A nanobody against a nucleoside phosphorylase domain-containing protein

We start with a nanobody of 121 residues, set against a nucleoside phosphorylase domain-containing protein from Acetobacteraceae. The structures we discuss are all models, so read every effect on binding as a prediction rather than a measurement.

The target sequence: MTGHLGLSGLGVVVGLKAEAKLARRLFPAALVGISGATRAGADRAVSGLVAQGATRLLSFGLAAGLDPALHPGDLLVPDAILVDGRHLATDPSLRSLLGPGATGPLLHSDVLVASSAAKADLLARTGCRSLDMESGPVALAAEAAGLPFAVLRAVCDPAERTLPPAACIALQPDGTLQIVNLSRSILRQPSQIAALLALGRDASRAKTALLKSRTGSLDY

The starting nanobody: QVQLVESGGGLVQAGDSLRLSCAASGLTLFIVEMGWFRQAPGREREFVASIITSDDDTYGTDSVKGRFAISRDNAKNTMYLQMNSLKPEDTAVYYCAANLFFTPFDDYVYWGQGTQVTVSS

A model of the two together, with the target as the first chain:
Amino acid sequence: MTGHLGLSGLGVVVGLKAEAKLARRLFPAALVGISGATRAGADRAVSGLVAQGATRLLSFGLAAGLDPALHPGDLLVPDAILVDGRHLATDPSLRSLLGPGATGPLLHSDVLVASSAAKADLLARTGCRSLDMESGPVALAAEAAGLPFAVLRAVCDPAERTLPPAACIALQPDGTLQIVNLSRSILRQPSQIAALLALGRDASRAKTALLKSRTGSLDY
Amino acid sequence: QVQLVESGGGLVQAGDSLRLSCAASGLTLFIVEMGWFRQAPGREREFVASIITSDDDTYGTDSVKGRFAISRDNAKNTMYLQMNSLKPEDTAVYYCAANLFFTPFDDYVYWGQGTQVTVSS
Repeated sequence: MTGHLGLSGLGVVVGLKAEAKLARRLFPAALVGISGATRAGADRAVSGLVAQGATRLLSFGLAAGLDPALHPGDLLVPDAILVDGRHLATDPSLRSLLGPGATGPLLHSDVLVASSAAKADLLARTGCRSLDMESGPVALAAEAAGLPFAVLRAVCDPAERTLPPAACIALQPDGTLQIVNLSRSILRQPSQIAALLALGRDASRAKTALLKSRTGSLDY
Repeated sequence: QVQLVESGGGLVQAGDSLRLSCAASGLTLFIVEMGWFRQAPGREREFVASIITSDDDTYGTDSVKGRFAISRDNAKNTMYLQMNSLKPEDTAVYYCAANLFFTPFDDYVYWGQGTQVTVSS
């Protein structure tokens, strides 16, 4: 049976260049735009995708868990994005093509949320189960364009983790790795190495989960 | 700095087995993921299999599922690719690759030089 809607007209927005490679593997017919995890970058990426003929938009990548029940490698297919105080619903038909994943609202944050305490507070105040720095502006741009929108992400940063300082340095919005600053941070505080290893392994687990994911789509 | 050296390639006949090894040196404590890729002449490099170093969770491409197995010996800093029931289509240069904890969102950053596997019919 091949009752898939297909993915023609899909525009995928990713925050980082490395995520674009993964997106192209999973969605080979899709158009891909890179936002650099900024609002201005998201606006440019969506505008470019629309100009190229995208009729549906997907935010794709990694996310943090706010809900302690979410673990590294869990797939997220949120039913809404909370951005600028507004809940923006995702498209049910596009969600169904993405396959199973944790639902519930995803919180957009303009800033990195590093501490487990801050994540717990955000869960309590917003009810959002997960968080990223990228889906909000894409959701807003999709709404402005009148296009269906959804999110597919995997948890890499669980709710109980407080990010070590080097991780905050290494996670640059433009996708560049700050090797010198990273090395300097590790030299100042070598005790963070175990936490950095755990974070890296969880990111790899999240990437693998995306690779293993079955969308309700195309592999026939 | 990580260095990866593959070994174990060679010429075999269809149906034979080979075991590839990838020895890692340098900042090996920081390796969080390792993988095997292959490239046949005139084709793009393709993913074969990967392993996460903390819990040995593995993933492999469909074309090798059930025939190839990826494993690791942590004490030796060595990853293996056991290749069974080899077919002529498996002929390629096989590459070992690795990611470190400070490149969690990148594709594989470190690569070996490759080892040739040739499967004659």

We number residues sequentially along each chain, without an antibody scheme. The binder sits along a helical stretch of the target. In CDR1, V32 rests on target G200 and R201, and E33 reaches S204 and K207. In CDR2, D55 and D57 form salt bridges with target R205 and K212. CDR3 lays F101, F102, P104 and F105 against nonpolar target residues, including L196, L182, A203 and L62. Each candidate mutates the running best, which for now is this design.

1. F102M, compared with the running best, is predicted to preserve affinity for the target. In CDR3, the phenylalanine lies against target L182, whereas the flexible methionine only grazes A170. That suggests the L182 contact contributes little here. We keep the starting design.

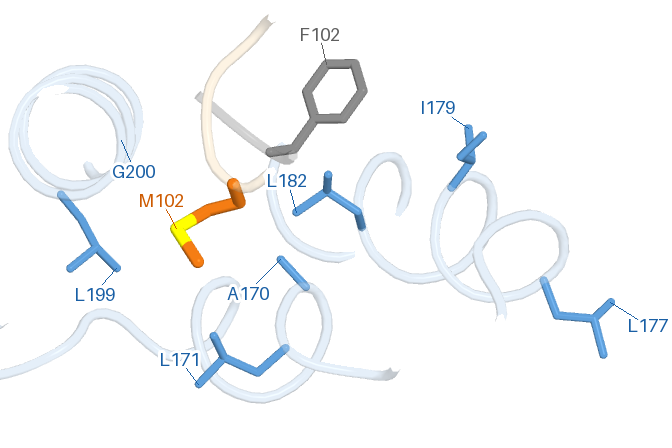
F102M near target A170 and L182, with the old side chain in gray, the new one in orange and target residues in blue. Each close-up shows one of several predicted models, with close polar atoms joined by dashes; only those that persist from model to model count as bonds in the text.

2. V32A leaves the binder's modelled hold on the target looser. The CDR1 valine covers target G200 and R201; with alanine, the binder has no reliable placement, so we cannot describe new contacts. Perhaps the branched side chain is needed to fill the space over the glycine. Valine stays.

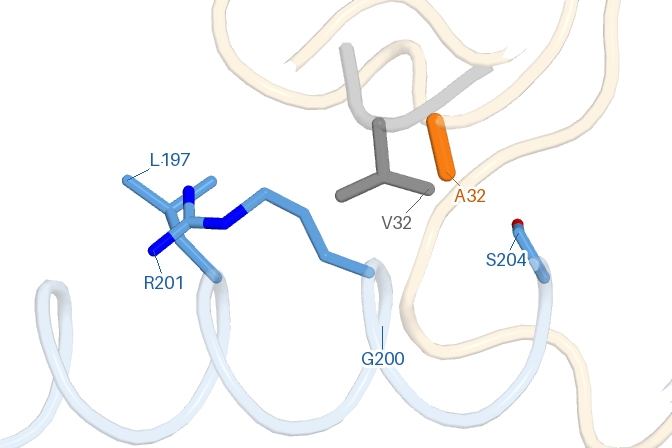
V32A beside target L197, G200, R201 and S204.

3. P104V in the binder is expected to raise affinity for the target greatly. The CDR3 proline contacts target A203. Valine spreads across G200, A203 and S204 and adds a backbone hydrogen bond to K207. These small target residues leave room for a branched side chain, and removing the proline ring may let the backbone settle more favorably. This becomes the running best.

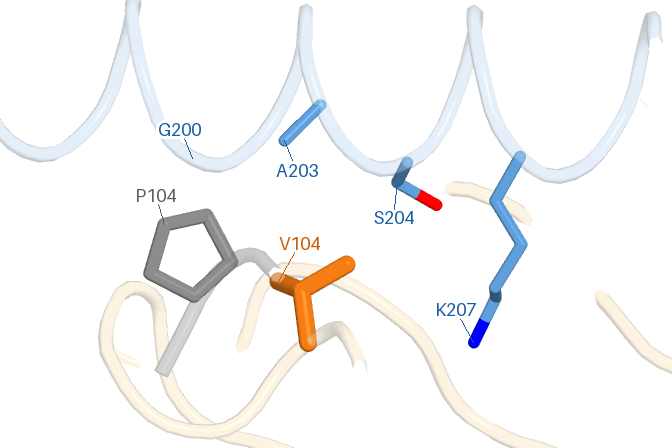
P104V with target G200, A203, S204 and K207.

4. D106E, compared with the running best, is predicted to enhance affinity. The CDR3 aspartate scarcely reaches target A18, while glutamate, one carbon longer with the same charge, rests against it. That extra reach plausibly helps, even though binder F102 loses contact with target L177. We carry E106 forward.

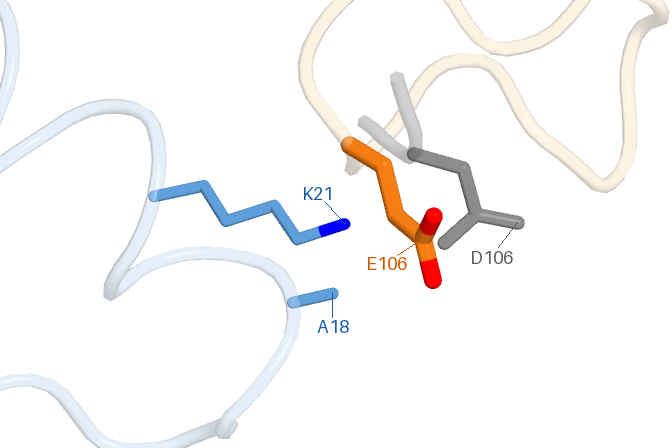
D106E near target A18 and K21.

5. S50Y with D107N leaves the predicted hold much looser. In CDR2, tyrosine presses against target T208, which serine only brushes. In CDR3, asparagine gives up the aspartate's contact with target K21, and binder T53 also loses its hydrogen bond to R201. Crowding at one site or lost charge at the other could be responsible; we cannot separate them. Neither mutation is kept.

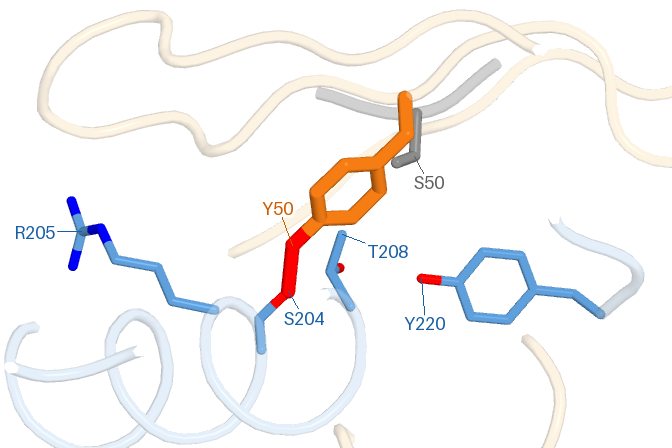
S50Y among target S204, R205, T208 and Y220.

6. F102Y in the binder is expected to lower affinity. Phenylalanine now just skims target I179 and L182, and tyrosine settles against both, plus L177. Elsewhere, though, binder V32 loses L197, T53 loses its hydrogen bond to R201, and F105 loses A203. The added hydroxyl may fit this greasy patch only at the expense of the wider interface. We keep phenylalanine.

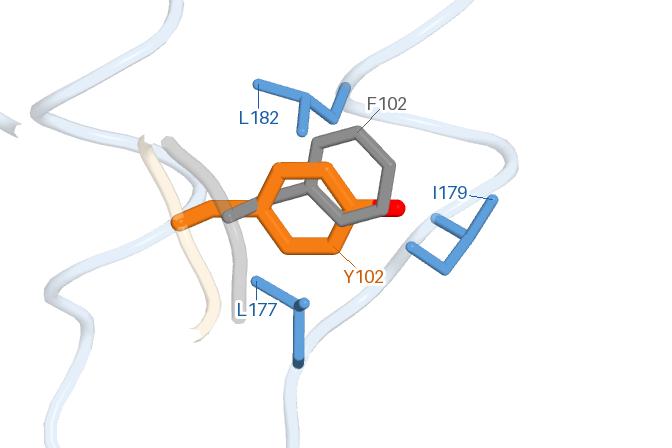
F102Y against target L177, I179 and L182.

7. D56G, compared with the running best, is predicted to reduce affinity. Neither residue at this CDR2 position touches the target consistently, so direct contacts offer no explanation. Other contacts shuffle: binder S54 gains a hydrogen bond to target R205, for example, while E33 loses its packing against S204. Glycine may make the loop too flexible. D56 stays.

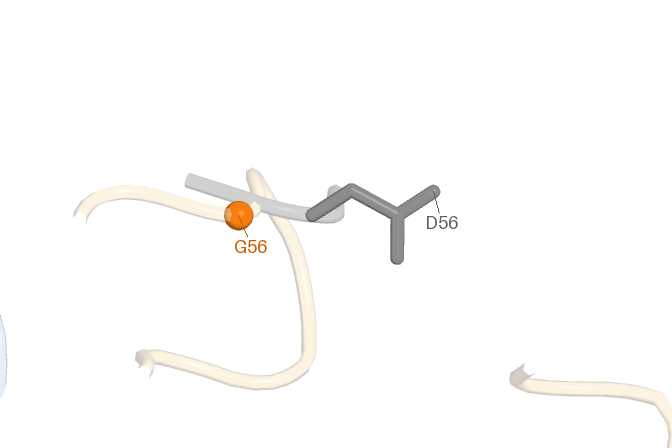
D56G, with no target residue near enough to draw.

8. L29S leaves the modelled hold about as it was. Leucine and serine alike only graze target L197, so this CDR1 position seems to have little need of a large nonpolar side chain. The running best is unchanged.

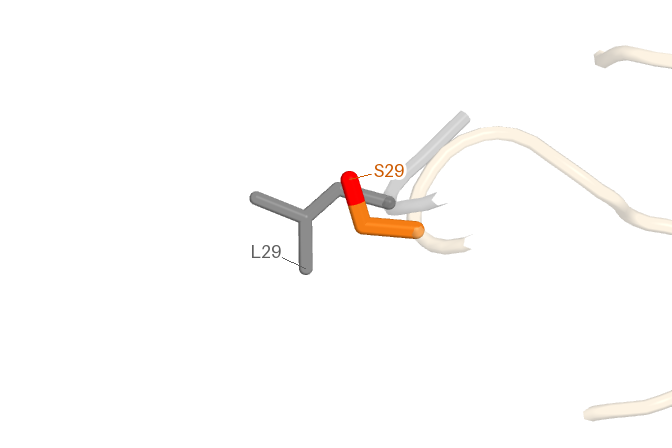
L29S, with no target residue within drawing range.

9. E33Y in the binder is expected to lower affinity sharply. The CDR1 glutamate makes a hydrogen bond to target S204 and a salt bridge with K207. Tyrosine still leans on S204 but makes neither bond, and a new hydrogen bond from binder S54 to R205 does not compensate. A neutral ring appears a poor substitute for a carboxylate beside this lysine. We keep E33.

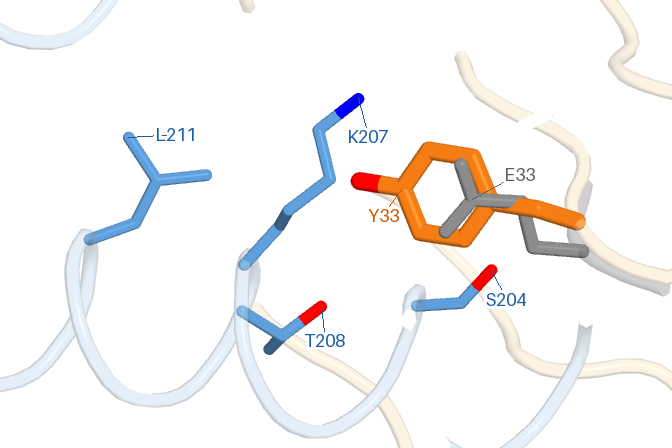
E33Y with target S204, K207, T208 and L211.

10. E33D, compared with the running best, is predicted to reduce affinity. Aspartate retains the charge and the hydrogen bond to target S204, but the salt bridge with K207 disappears, as does binder V32's contact with L197. The shorter side chain probably cannot reach the lysine. Notice that both replacements lose this bridge, and that tyrosine, which also loses the hydrogen bond, fares worse. Glutamate stays.

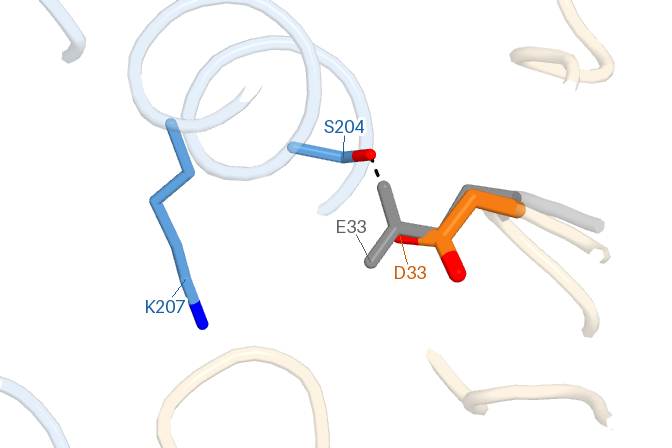
E33D beside target S204 and K207.

11. V32P with Y59F leaves the predicted hold far looser. Proline keeps target G200 and R201 but loses L197. In CDR2, the ring at 59, now without its hydroxyl, moves from target T208 and K212 to L211 and T215. Binder F101, V104 and F105 each shed a contact too. Proline could be distorting CDR1, but either mutation might be the cause. We drop both.

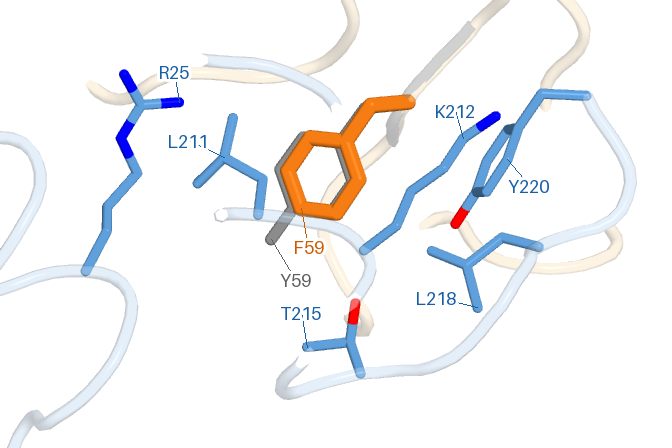
Y59F near target L211, K212 and T215, with the old binder laid onto the new pose.

12. S54N with F101Y is expected to lower affinity. In CDR2, asparagine rests on target R201 as serine does, and in CDR3, tyrosine keeps the phenylalanine's contacts with L196 and L197. Binder T53 even gains a backbone hydrogen bond to R201, so the contacts do not explain the decline. A hydroxyl among leucines may be unfavorable, but this pair cannot establish that. Neither is kept.

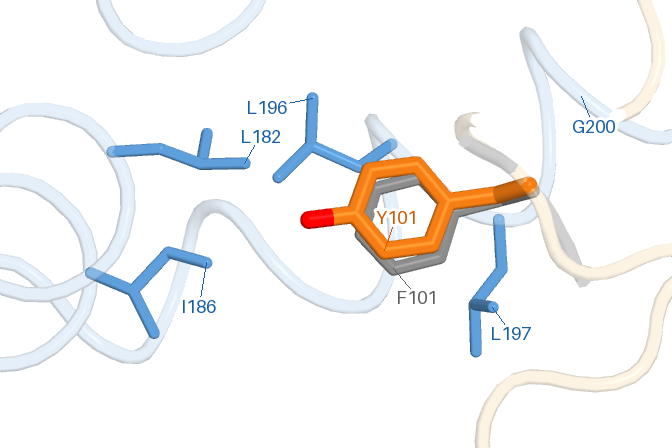
F101Y among target L182, I186, L196, L197 and G200.

13. L29S with F105W, compared with the running best, is predicted to enhance affinity. Serine only brushes target L197 and R201. In CDR3, tryptophan keeps the phenylalanine's contacts with L62 and A203, and trades L171 for C156 and L199. Binder V32, I52 and T53 each give up a contact. Because L29S alone makes little difference on this same design, the gain probably comes from the larger ring filling a nonpolar pocket. Both mutations enter the running best.

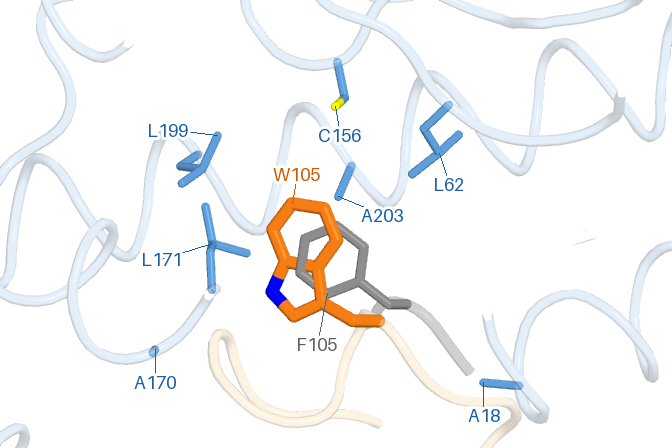
F105W surrounded by target L62, C156, L171, L199 and A203.

14. F101K leaves the modelled hold much looser. Phenylalanine lies on target L196 and L197, whereas with lysine the binder has no dependable pose. We can infer that a charged, flexible side chain suits this leucine surface poorly. F101 stays.

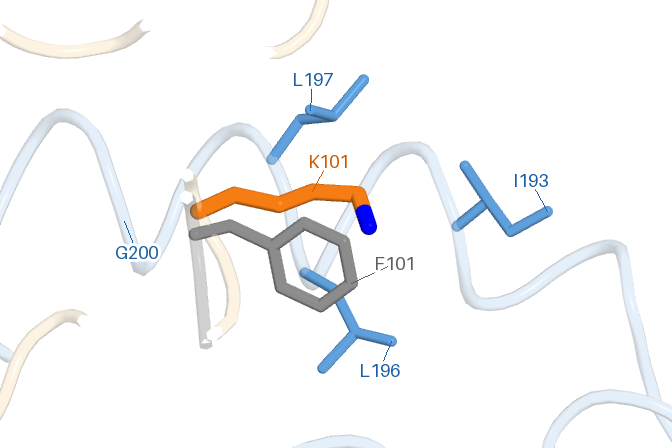
F101K near target I193, L196, L197 and G200.

15. V32T with W105F is expected to lower affinity greatly. Threonine keeps target G200 and R201 and adds a hydrogen bond to S204. Phenylalanine keeps L62 and A203 and picks up L16, but loses C156 and L199. The result fits a preference for tryptophan, although making position 32 polar may also cost something. We discard both.

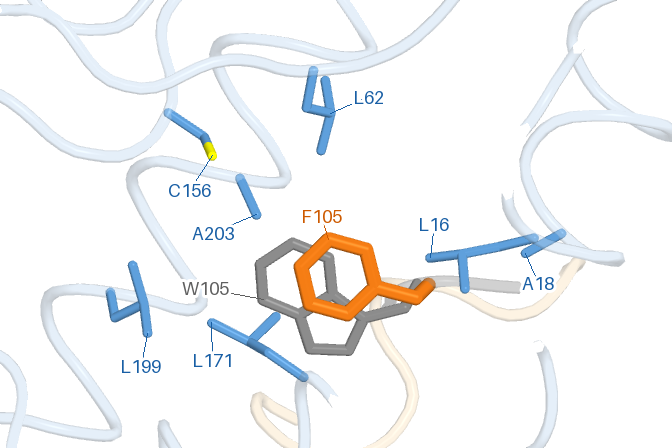
W105F with target L16, L62, C156, L199 and A203.

16. T53P with S54N, compared with the running best, is predicted to preserve affinity. In CDR2, threonine has no stable target contact at this stage and serine rests on target R201; both replacements only skim that arginine. Binder V32 gains a backbone hydrogen bond to S204, while W105 loses C156. This part of the loop seems tolerant, which hints that F101Y was the costly mutation in candidate 12. The running best stands.

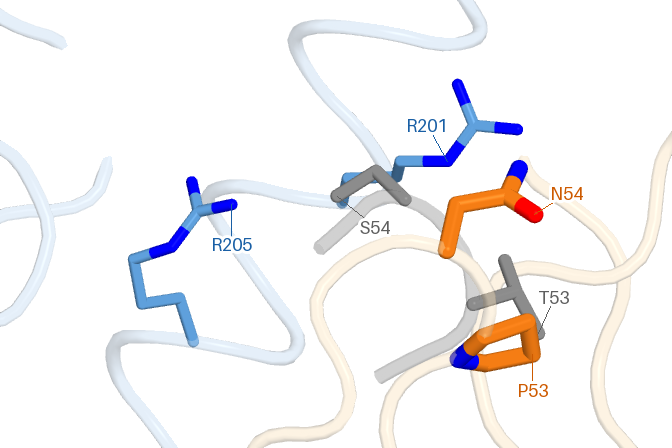
T53P and S54N beside target R201 and R205.

17. Y59P with F101V leaves the predicted hold looser. Tyrosine at 59 lies along target L211 and K212 and hydrogen bonds to T215, all of which proline forfeits. Valine at 101 still touches L196 and L197. The pose shifts, and despite some new contacts, binder D57 loses its salt bridge with K212 and framework F47 leaves R25. Losing either aromatic ring could contribute. We keep neither mutation.

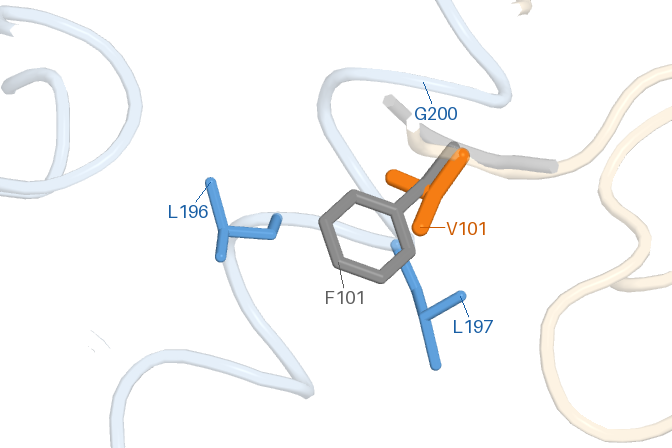
F101V against target L196, L197 and G200.

The best design overall is candidate 13, carrying L29S, P104V, F105W and D106E. It is predicted to bind far better than the start, and its interface is modelled with confidence.

The final sequence: QVQLVESGGGLVQAGDSLRLSCAASGLTSFIVEMGWFRQAPGREREFVASIITSDDDTYGTDSVKGRFAISRDNAKNTMYLQMNSLKPEDTAVYYCAANLFFTVWEDYVYWGQGTQVTVSS

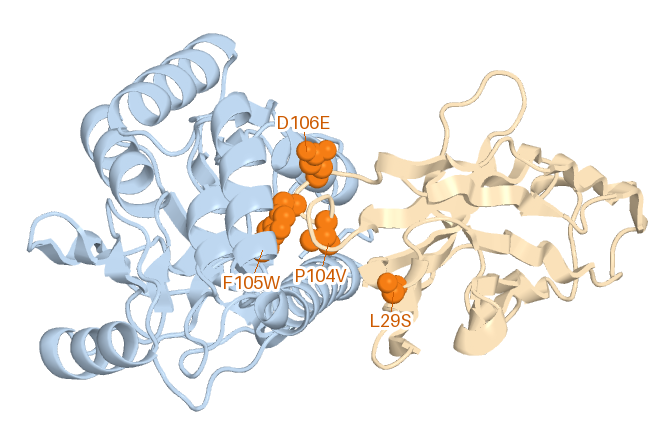
The whole final complex, with the target in pale blue, the binder in pale orange and side chains that differ from the start as orange spheres.

So what does this target want? The predictions favor nonpolar packing in CDR3: phenylalanine at 101 on target L196 and L197, valine at 104 on A203, and tryptophan at 105 among L62, C156, L199 and A203. They also prefer glutamate to aspartate at 106. In CDR1, they favor valine at 32 over target G200 and R201, and glutamate at 33, long enough to bridge to K207 while bonding to S204. In CDR2, the final model pairs D55 and D57 with target R205 and K212, though neither is tested by mutation, and lays Y59 along L211 and K212.

Binder positions 29, 53 and 54 appear more forgiving. The predictions argue against lysine at 101, alanine at 32, a shorter or neutral residue at 33, glycine at 56 and tyrosine at 102. That last case reminds us to check the whole interface, since a side chain can gain contacts while the design loses predicted affinity.